# Editing a minibinder against a Francisella ArsR/SmtB protein

The starting design is a helical minibinder of 79 residues, modelled with three of its helices against an ArsR/SmtB family transcription factor from Francisella. Every structure and binding outcome here is computed rather than measured.

Target: MKEELFDKKYNDITLLSKALSHPARIMILETLLQEEECVGDLVKRLPLAQATISQHLKELNKIGLLCMKVQGKKNFYCINKKRFNKLYEIFSNSLDDILNK

Starting design: SSSPALQLLRAAVIPWAGVELLGRPGAGRRIQRVVERIQRADTDEEIEAAVEEIAKELSPETAEKIRSIMRELLARRNS

This is the structural model for those sequences.
Amino acid sequence: MKEELFDKKYNDITLLSKALSHPARIMILETLLQEEECVGDLVKRLPLAQATISQHLKELNKIGLLCMKVQGKKNFYCINKKRFNKLYEIFSNSLDDILNK
Amino acid sequence: SSSPALQLLRAAVIPWAGVELLGRPGAGRRIQRVVERIQRADTDEEIEAAVEEIAKELSPETAEKIRSIMRELLARRNS
Repeated sequence: MKEELFDKKYNDITLLSKALSHPARIMILETLLQEEECVGDLVKRLPLAQATISQHLKELNKIGLLCMKVQGKKNFYCINKKRFNKLYEIFSNSLDDILNK
Repeated sequence: SSSPALQLLRAAVIPWAGVELLGRPGAGRRIQRVVERIQRADTDEEIEAAVEEIAKELSPETAEKIRSIMRELLARRNS
């Protein structure tokens, strides 16, 4: 139990760090902070292949940093600010627990 | 394959700095610099230098959080 709790909290701590540690994901996040975008528009704006953008969008979406809405035939992504703040809170609490604070 | 303490420091520094910098102009370049600095640092001296450079770009509150966790984790690493 103690080891399982430690491993879970370590993983919680690394969630945001992993998300922010790839230049491609930082470029996508910075773009989405300005406006919501579909994959096709991200491909036009970023020096990244479509497959790369799609893979990183999937990774960011999996951890809850994005929201998606369908508009016509396109899927648009935006920053899920409420979920981002929640993940940051979880990160902070897990780190405090590991450090016994 | 770095020490557990260094892995934890990197895991804490990047979100603390990244969240603050993500809201500022030039976020992509600033965050990439933070990541590169903390991931390259391995010796105690390199870690202290990297944290100091990162902290200079941040609010006093965030800078102190990062300095405090650095000191704590380096103390655990060396005990």

On binder helix 1, Leu8, Ala12, Pro15, Trp16, Val19 and Leu22 cover a largely hydrophobic target surface that includes Leu16, Leu33, Phe84, Tyr88, Phe91 and Leu95. Helix 2 lies along target Ser21, Pro23, Ile26 and Glu30, while helix 4 meets the target's C-terminal end.

Each mutant is made from, and compared with, the template, meaning the best design so far. All edits are in the binder.

## E72R

Q: What does reversing a charge on helix 4 with E72R do?

A: The mutant is predicted to bind worse. Glu72 forms a salt bridge with target Lys101, and arginine would put like charges together. That is a plausible cause, though the mutant has no reliable pose to confirm it.

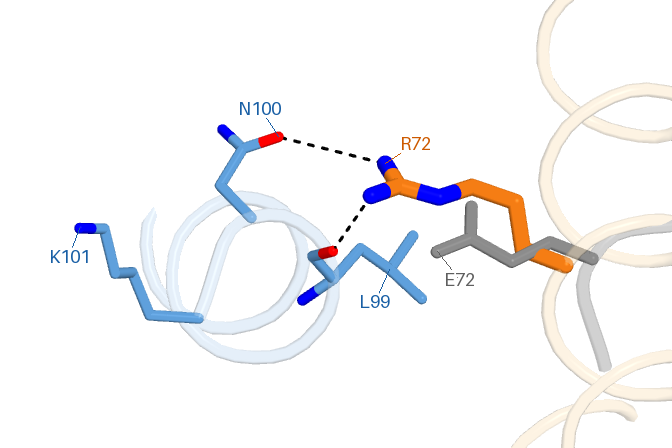
E72R near target Leu99, Asn100 and Lys101, with the old side chain gray, the new one orange and the target's residues blue. Dashes in these pictures mark polar contacts in a single prediction; only those that persist from model to model count as bonds in the text.

## I69L

Q: How does I69L, on helix 4, fare?

A: It ranks lower. Ile69 rests against target Leu95 and Leu99. Leucine is equally large but branches differently, so shape may matter here; the mutant's placement is too uncertain to tell.

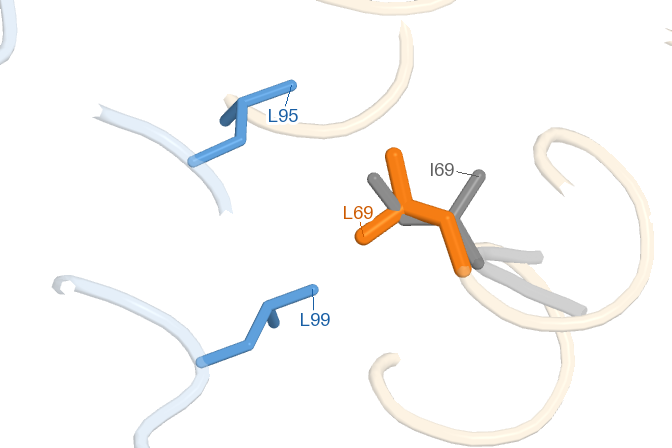
I69L beside target Leu95 and Leu99.

## P15Y and A27K

Q: What follows from P15Y on helix 1 with A27K on helix 2?

A: A much weaker binder is expected, with no dependable pose. In the template, Pro15 nestles against target Leu16, Ser17 and Phe91, where tyrosine may be too bulky. The Ala27 backbone hydrogen-bonds to target Glu30. Either edit could be responsible.

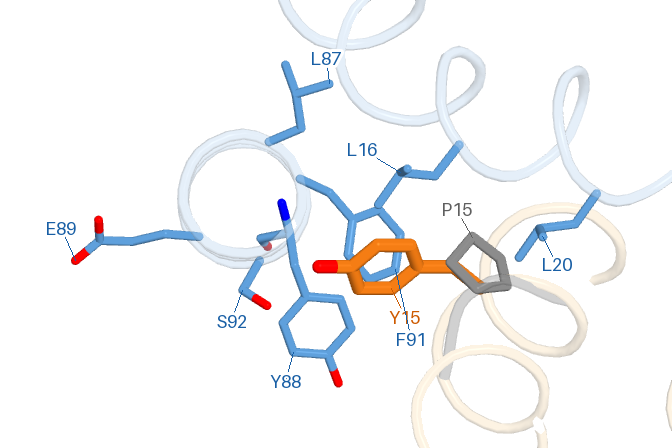
P15Y, laid onto the template's pose, near target Leu16, Tyr88 and Phe91.

## L8F and Q39H

Q: How do L8F on helix 1 and Q39H on helix 2 compare with the template?

A: The pair ranks far lower. Leu8 lies against target Ile13 and Leu95, whereas Gln39 only grazes target Ser21. A rigid phenyl ring might fit poorly at position 8, but the mutant cannot be placed reliably.

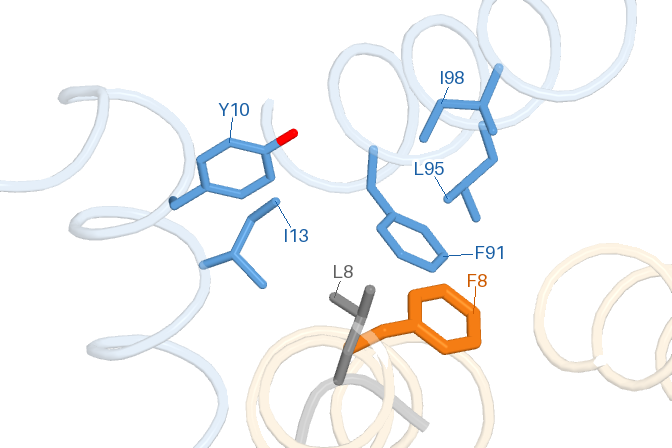
L8F among target Ile13, Phe91, Leu95 and Ile98.

## I14Y and R76Y

Q: What happens with I14Y on helix 1 and R76Y on helix 4?

A: Predicted binding is far worse. Ile14 contacts target Ser17, and Arg76 brushes target Ile98 and Leu99. Either site may lack room for a ring, although no trustworthy pose emerges to show it.

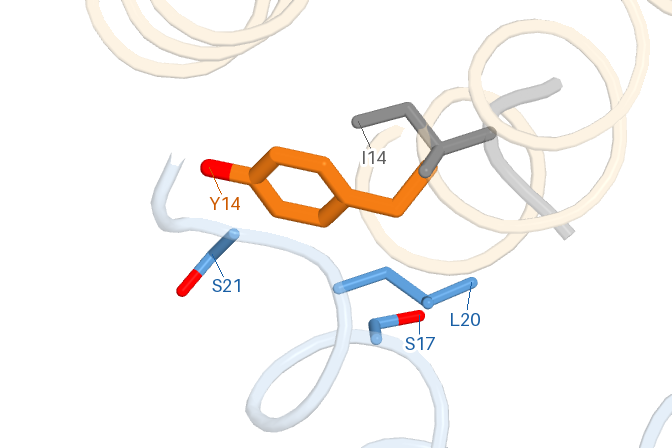
I14Y beside target Ser17, Leu20 and Ser21.

## V19M and R76W

Q: What is the effect of V19M on helix 1 with R76W on helix 4?

A: Together they are predicted to be deleterious. Compact Val19 sits against target Phe84 and Tyr88. Methionine is longer, and tryptophan removes the charge at position 76, but the uncertain pose leaves the cause open.

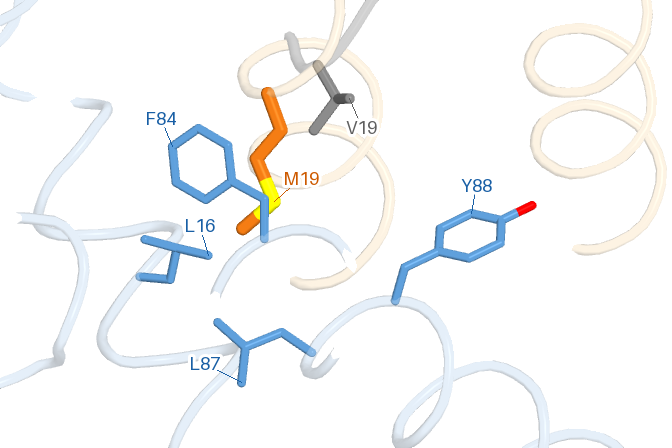
V19M near target Phe84, Leu87 and Tyr88.

## P15V and I31M

Q: How do P15V on helix 1 and I31M on helix 2 fare?

A: The mutant is predicted to bind better and becomes the template. Val15 keeps proline's contacts and adds target Tyr88, while Met31, like isoleucine, touches target Ile26. Binder Trp16 gains a hydrogen bond to target Tyr88, and Arg76 gains one to the backbone of target Leu99, though Ala12 loses target Leu95. Valine may fill its site better and restores a helical backbone NH, but neither edit is tested alone.

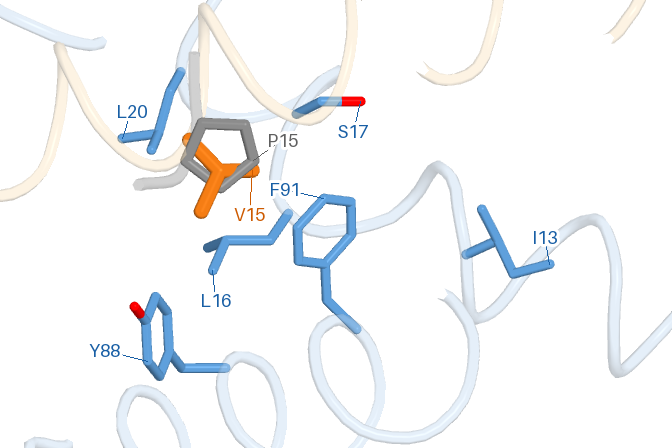
P15V among target Leu16, Ser17, Tyr88 and Phe91.

## G28L and I69L

Q: What does G28L on helix 2 do alongside I69L on helix 4?

A: This mutant ranks lower. Leu28 presses against target Pro23, Ile26 and Met27, which glycine only skims, and Leu69 keeps isoleucine's partners. However, binder Leu22 loses target Leu33, and Arg76 loses target Leu99. Since I69L alone ranks lower in the starting design, Leu28 need not be the cause.

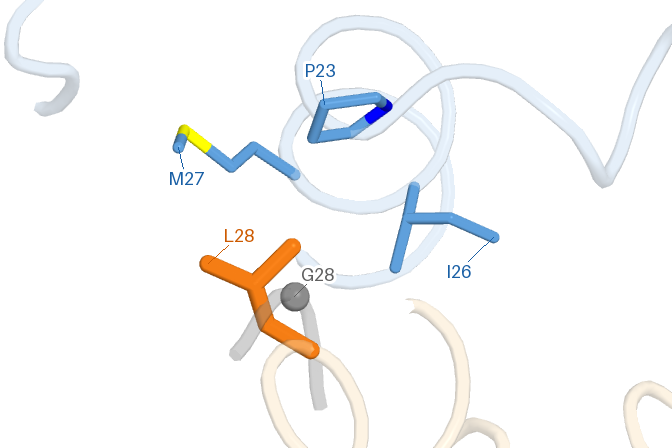
G28L beside target Pro23, Ile26 and Met27.

## I14L and E72A

Q: What comes of I14L on helix 1 with E72A on helix 4?

A: Binding is predicted to be much worse, and the pose becomes unreliable. Ile14 fits against target Ser17, Leu20 and Ser21, while Glu72 touches target Leu99 and pairs with Lys101. Alanine cannot make that salt bridge, which echoes E72R, but the reshaping at position 14 may also contribute.

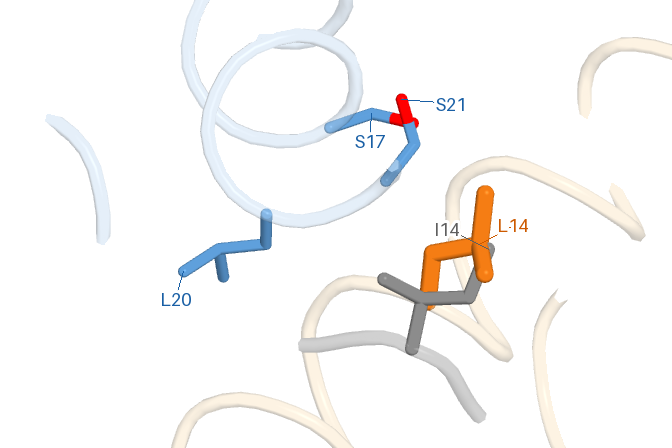
I14L beside target Ser17, Leu20 and Ser21.

## A11E and G28A

Q: How do A11E on helix 1 and G28A on helix 2 compare with the template?

A: The mutant is expected to be a much stronger binder and becomes the template. Ala11 scarcely reaches the target, whereas Glu11 lies along target Ile13, Thr14 and Ser17. Ala28 sets a methyl group against target Ile26 and Met27, and alanine favors a helix more than glycine does. Either edit, or both, could explain the gain.

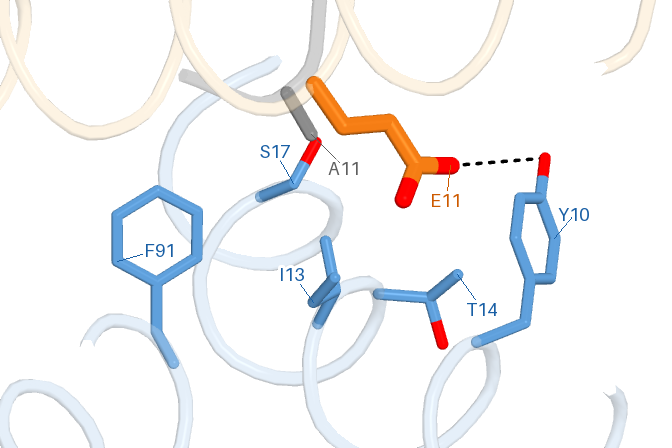
A11E near target Ile13, Thr14 and Ser17.

## E11R and V15A

Q: What happens when helix 1 takes both E11R and V15A?

A: The mutant ranks far lower. Arg11 keeps target Thr14 and Ser17 but loses Ile13. Ala15 retains target Leu16 and Phe91 while giving up Ser17 and Tyr88, and binder Ala12 loses target Phe91. Shrinking valine may leave this hydrophobic site underfilled.

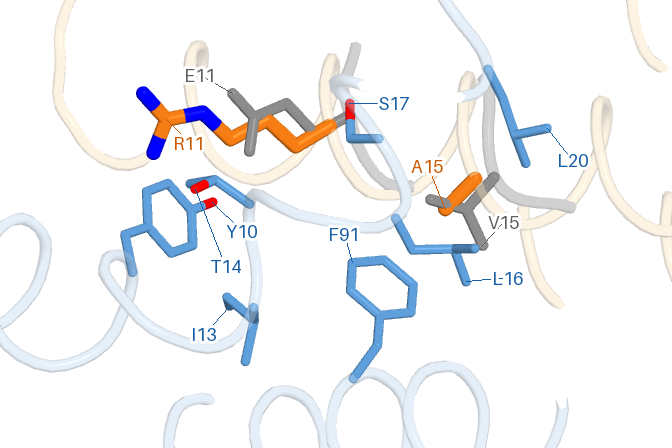
V15A and E11R near target Thr14, Leu16, Ser17 and Phe91.

## E11R

Q: What does E11R do by itself?

A: It is predicted to be neutral, and the template stays. Arg11 trades target Ile13 for Phe91 while keeping Thr14 and Ser17, so reach seems to matter more than charge here. This points to V15A as the main cause of the previous drop.

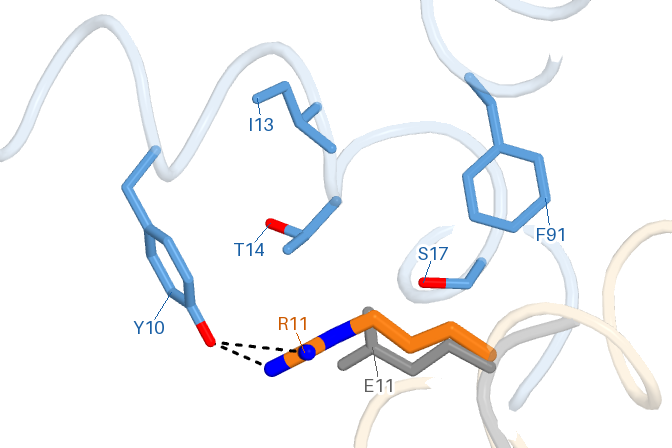
E11R near target Ile13, Thr14, Ser17 and Phe91.

## A27G

Q: How does A27G, on helix 2, fare?

A: It ranks about the same and is not kept. Ala27 only grazes target Ile26 and Glu30, whereas the backbones of binder Gly26, Gly27 and Ala28 hydrogen-bond to target Glu30 in the mutant. Binder Ile14 and Leu22 lose some packing, perhaps offsetting those bonds.

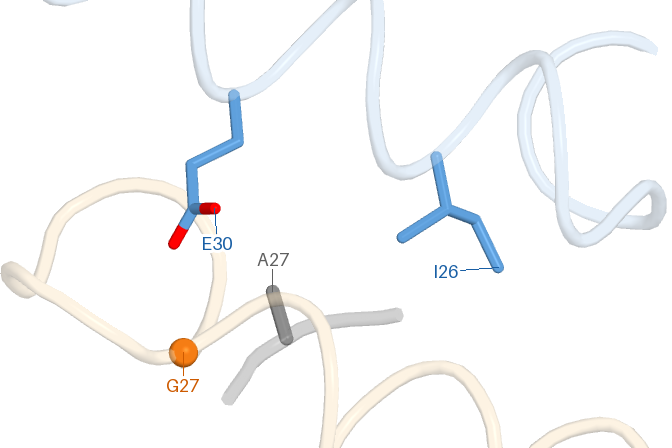
A27G beside target Ile26 and Glu30.

## V15S and A28L

Q: What follows from V15S on helix 1 with A28L on helix 2?

A: The pair is predicted to be strongly deleterious. Ser15 hydrogen-bonds to the backbone of target Ile13 and Ser17 but gives up target Tyr88 and Phe91. Binder Trp16 loses its hydrogen bond, and Val19 loses target Phe84. Leu28 adds target Pro23. Polar bonds seem a poor substitute for valine's packing, although Leu28 may share the blame.

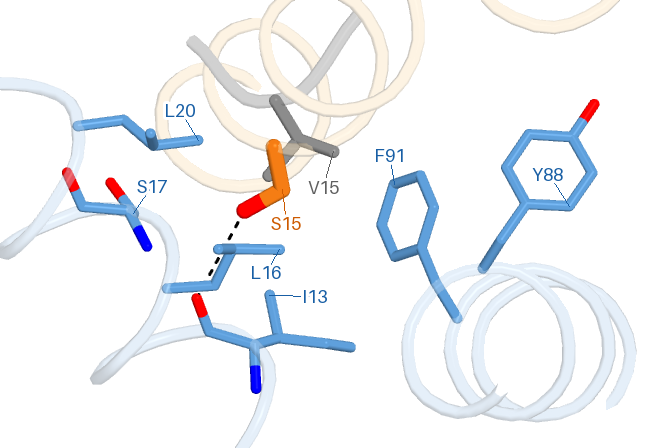
V15S among target Ile13, Leu16, Ser17, Tyr88 and Phe91.

## V35L

Q: What is the effect of V35L on helix 2?

A: The mutant ranks higher and becomes the template. Val35 reaches only target Ser21, while the longer leucine also covers target His22 and Pro23. That coverage apparently outweighs the loss of binder Trp16's hydrogen bond and Leu22's contact with target Ile26.

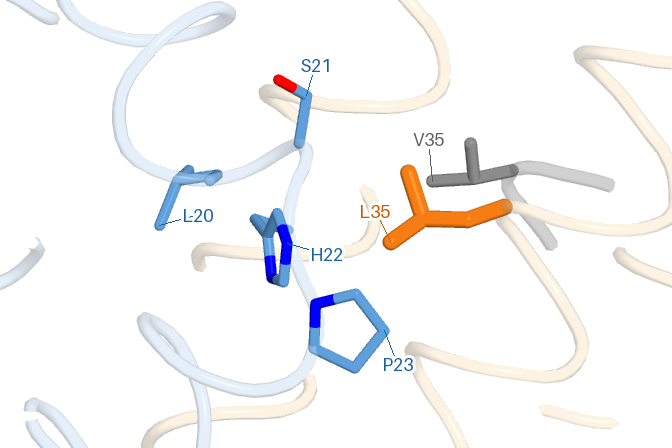
V35L beside target Ser21, His22 and Pro23.

## I54L

Q: What does I54L do on helix 3?

A: Predicted binding is essentially unchanged, so the template stands. Neither side chain makes lasting contact with the target. Binder Leu22 regains target Ile26, without evident benefit.

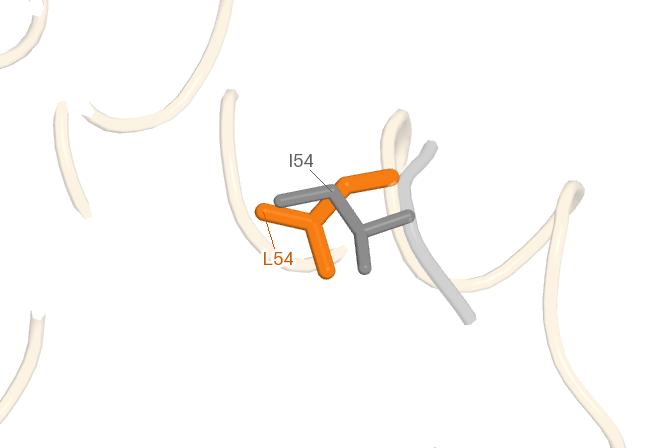
I54L, with no target residue close enough to draw.

## V19N and L22Y

Q: How do V19N and L22Y, both on helix 1, fare?

A: A far weaker binder is expected. Asn19 keeps target Tyr88 but loses Phe84. Tyr22 keeps target Leu33 and Phe84 but loses Leu29 and Glu30, and the Ala27 backbone bond disappears. A polar amide and a broad ring may each suit this greasy patch poorly.

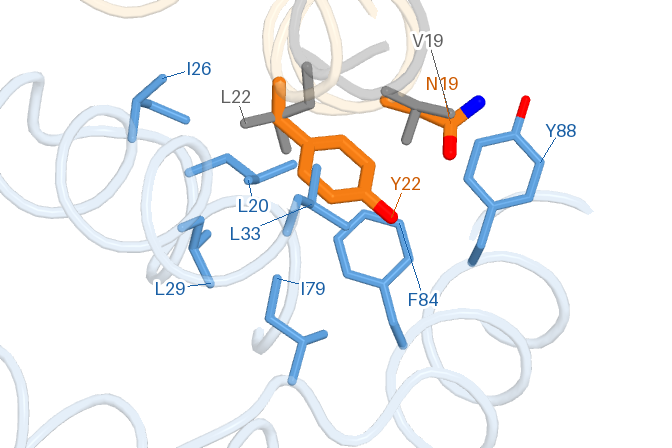
L22Y and V19N near target Leu29, Leu33, Phe84 and Tyr88.

## L35S and R76L

Q: What comes of L35S on helix 2 with R76L on helix 4?

A: The mutant ranks far lower. Ser35 leaves target His22 and Pro23 and scarcely meets Ser21. Leucine cannot replace Arg76's hydrogen bonds to the backbone of target Ile98 and Leu99. Both losses probably count, but their shares are unknown.

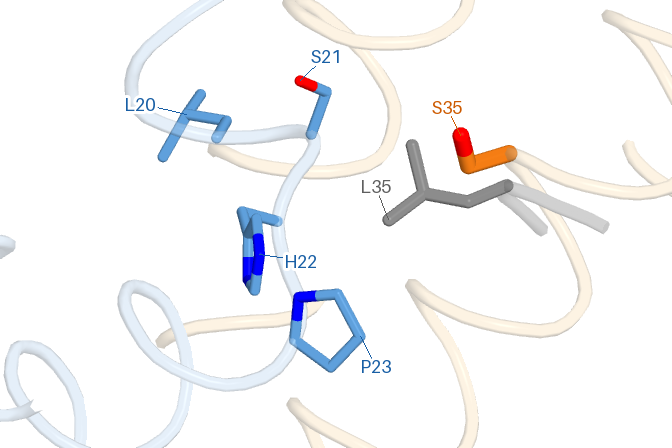
L35S beside target Ser21, His22 and Pro23.

## The resulting design

The best design carries A11E, P15V, G28A, I31M and V35L. It ranks far higher than the start, and its interface is predicted with confidence.

Final design: SSSPALQLLREAVIVWAGVELLGRPGAARRMQRVLERIQRADTDEEIEAAVEEIAKELSPETAEKIRSIMRELLARRNS

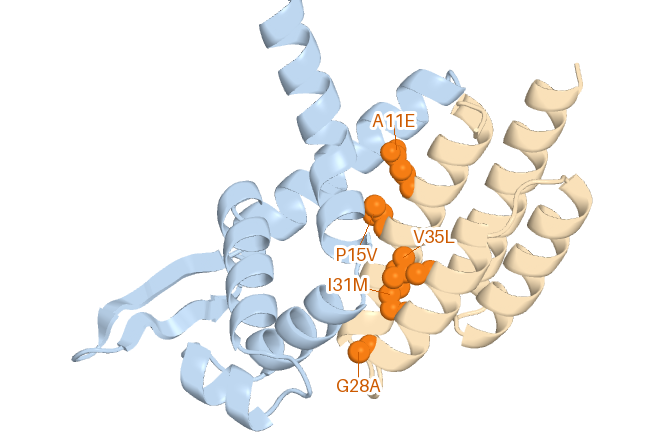
The final complex, with the target pale blue, the binder pale orange and the side chains that differ from the start as orange spheres.

## What this target wants

The predictions favor aliphatic side chains along binder helix 1: Leu8, Ile14, Val15, Val19 and Leu22, supported by Trp16. These cover the target's Ser17 region and its hydrophobic surface around Phe84, Tyr88, Phe91 and Leu95. Position 11 accepts a long side chain of either charge.

On helix 2, they favor leucine at 35, spanning target Ser21 to Pro23. Ala28 and Met31 also suit the models, though each arrives with another edit. On helix 4, they favor Ile69 against the target's leucines, Glu72 near target Lys101, and Arg76 donating hydrogen bonds to the target backbone.

The predictions argue against alanine or serine at 15, arginine at 72 and leucine at 69. On the weaker evidence of paired edits, they also disfavor new aromatic rings at the interface, leucine at 28, and polar residues at 19 or 35.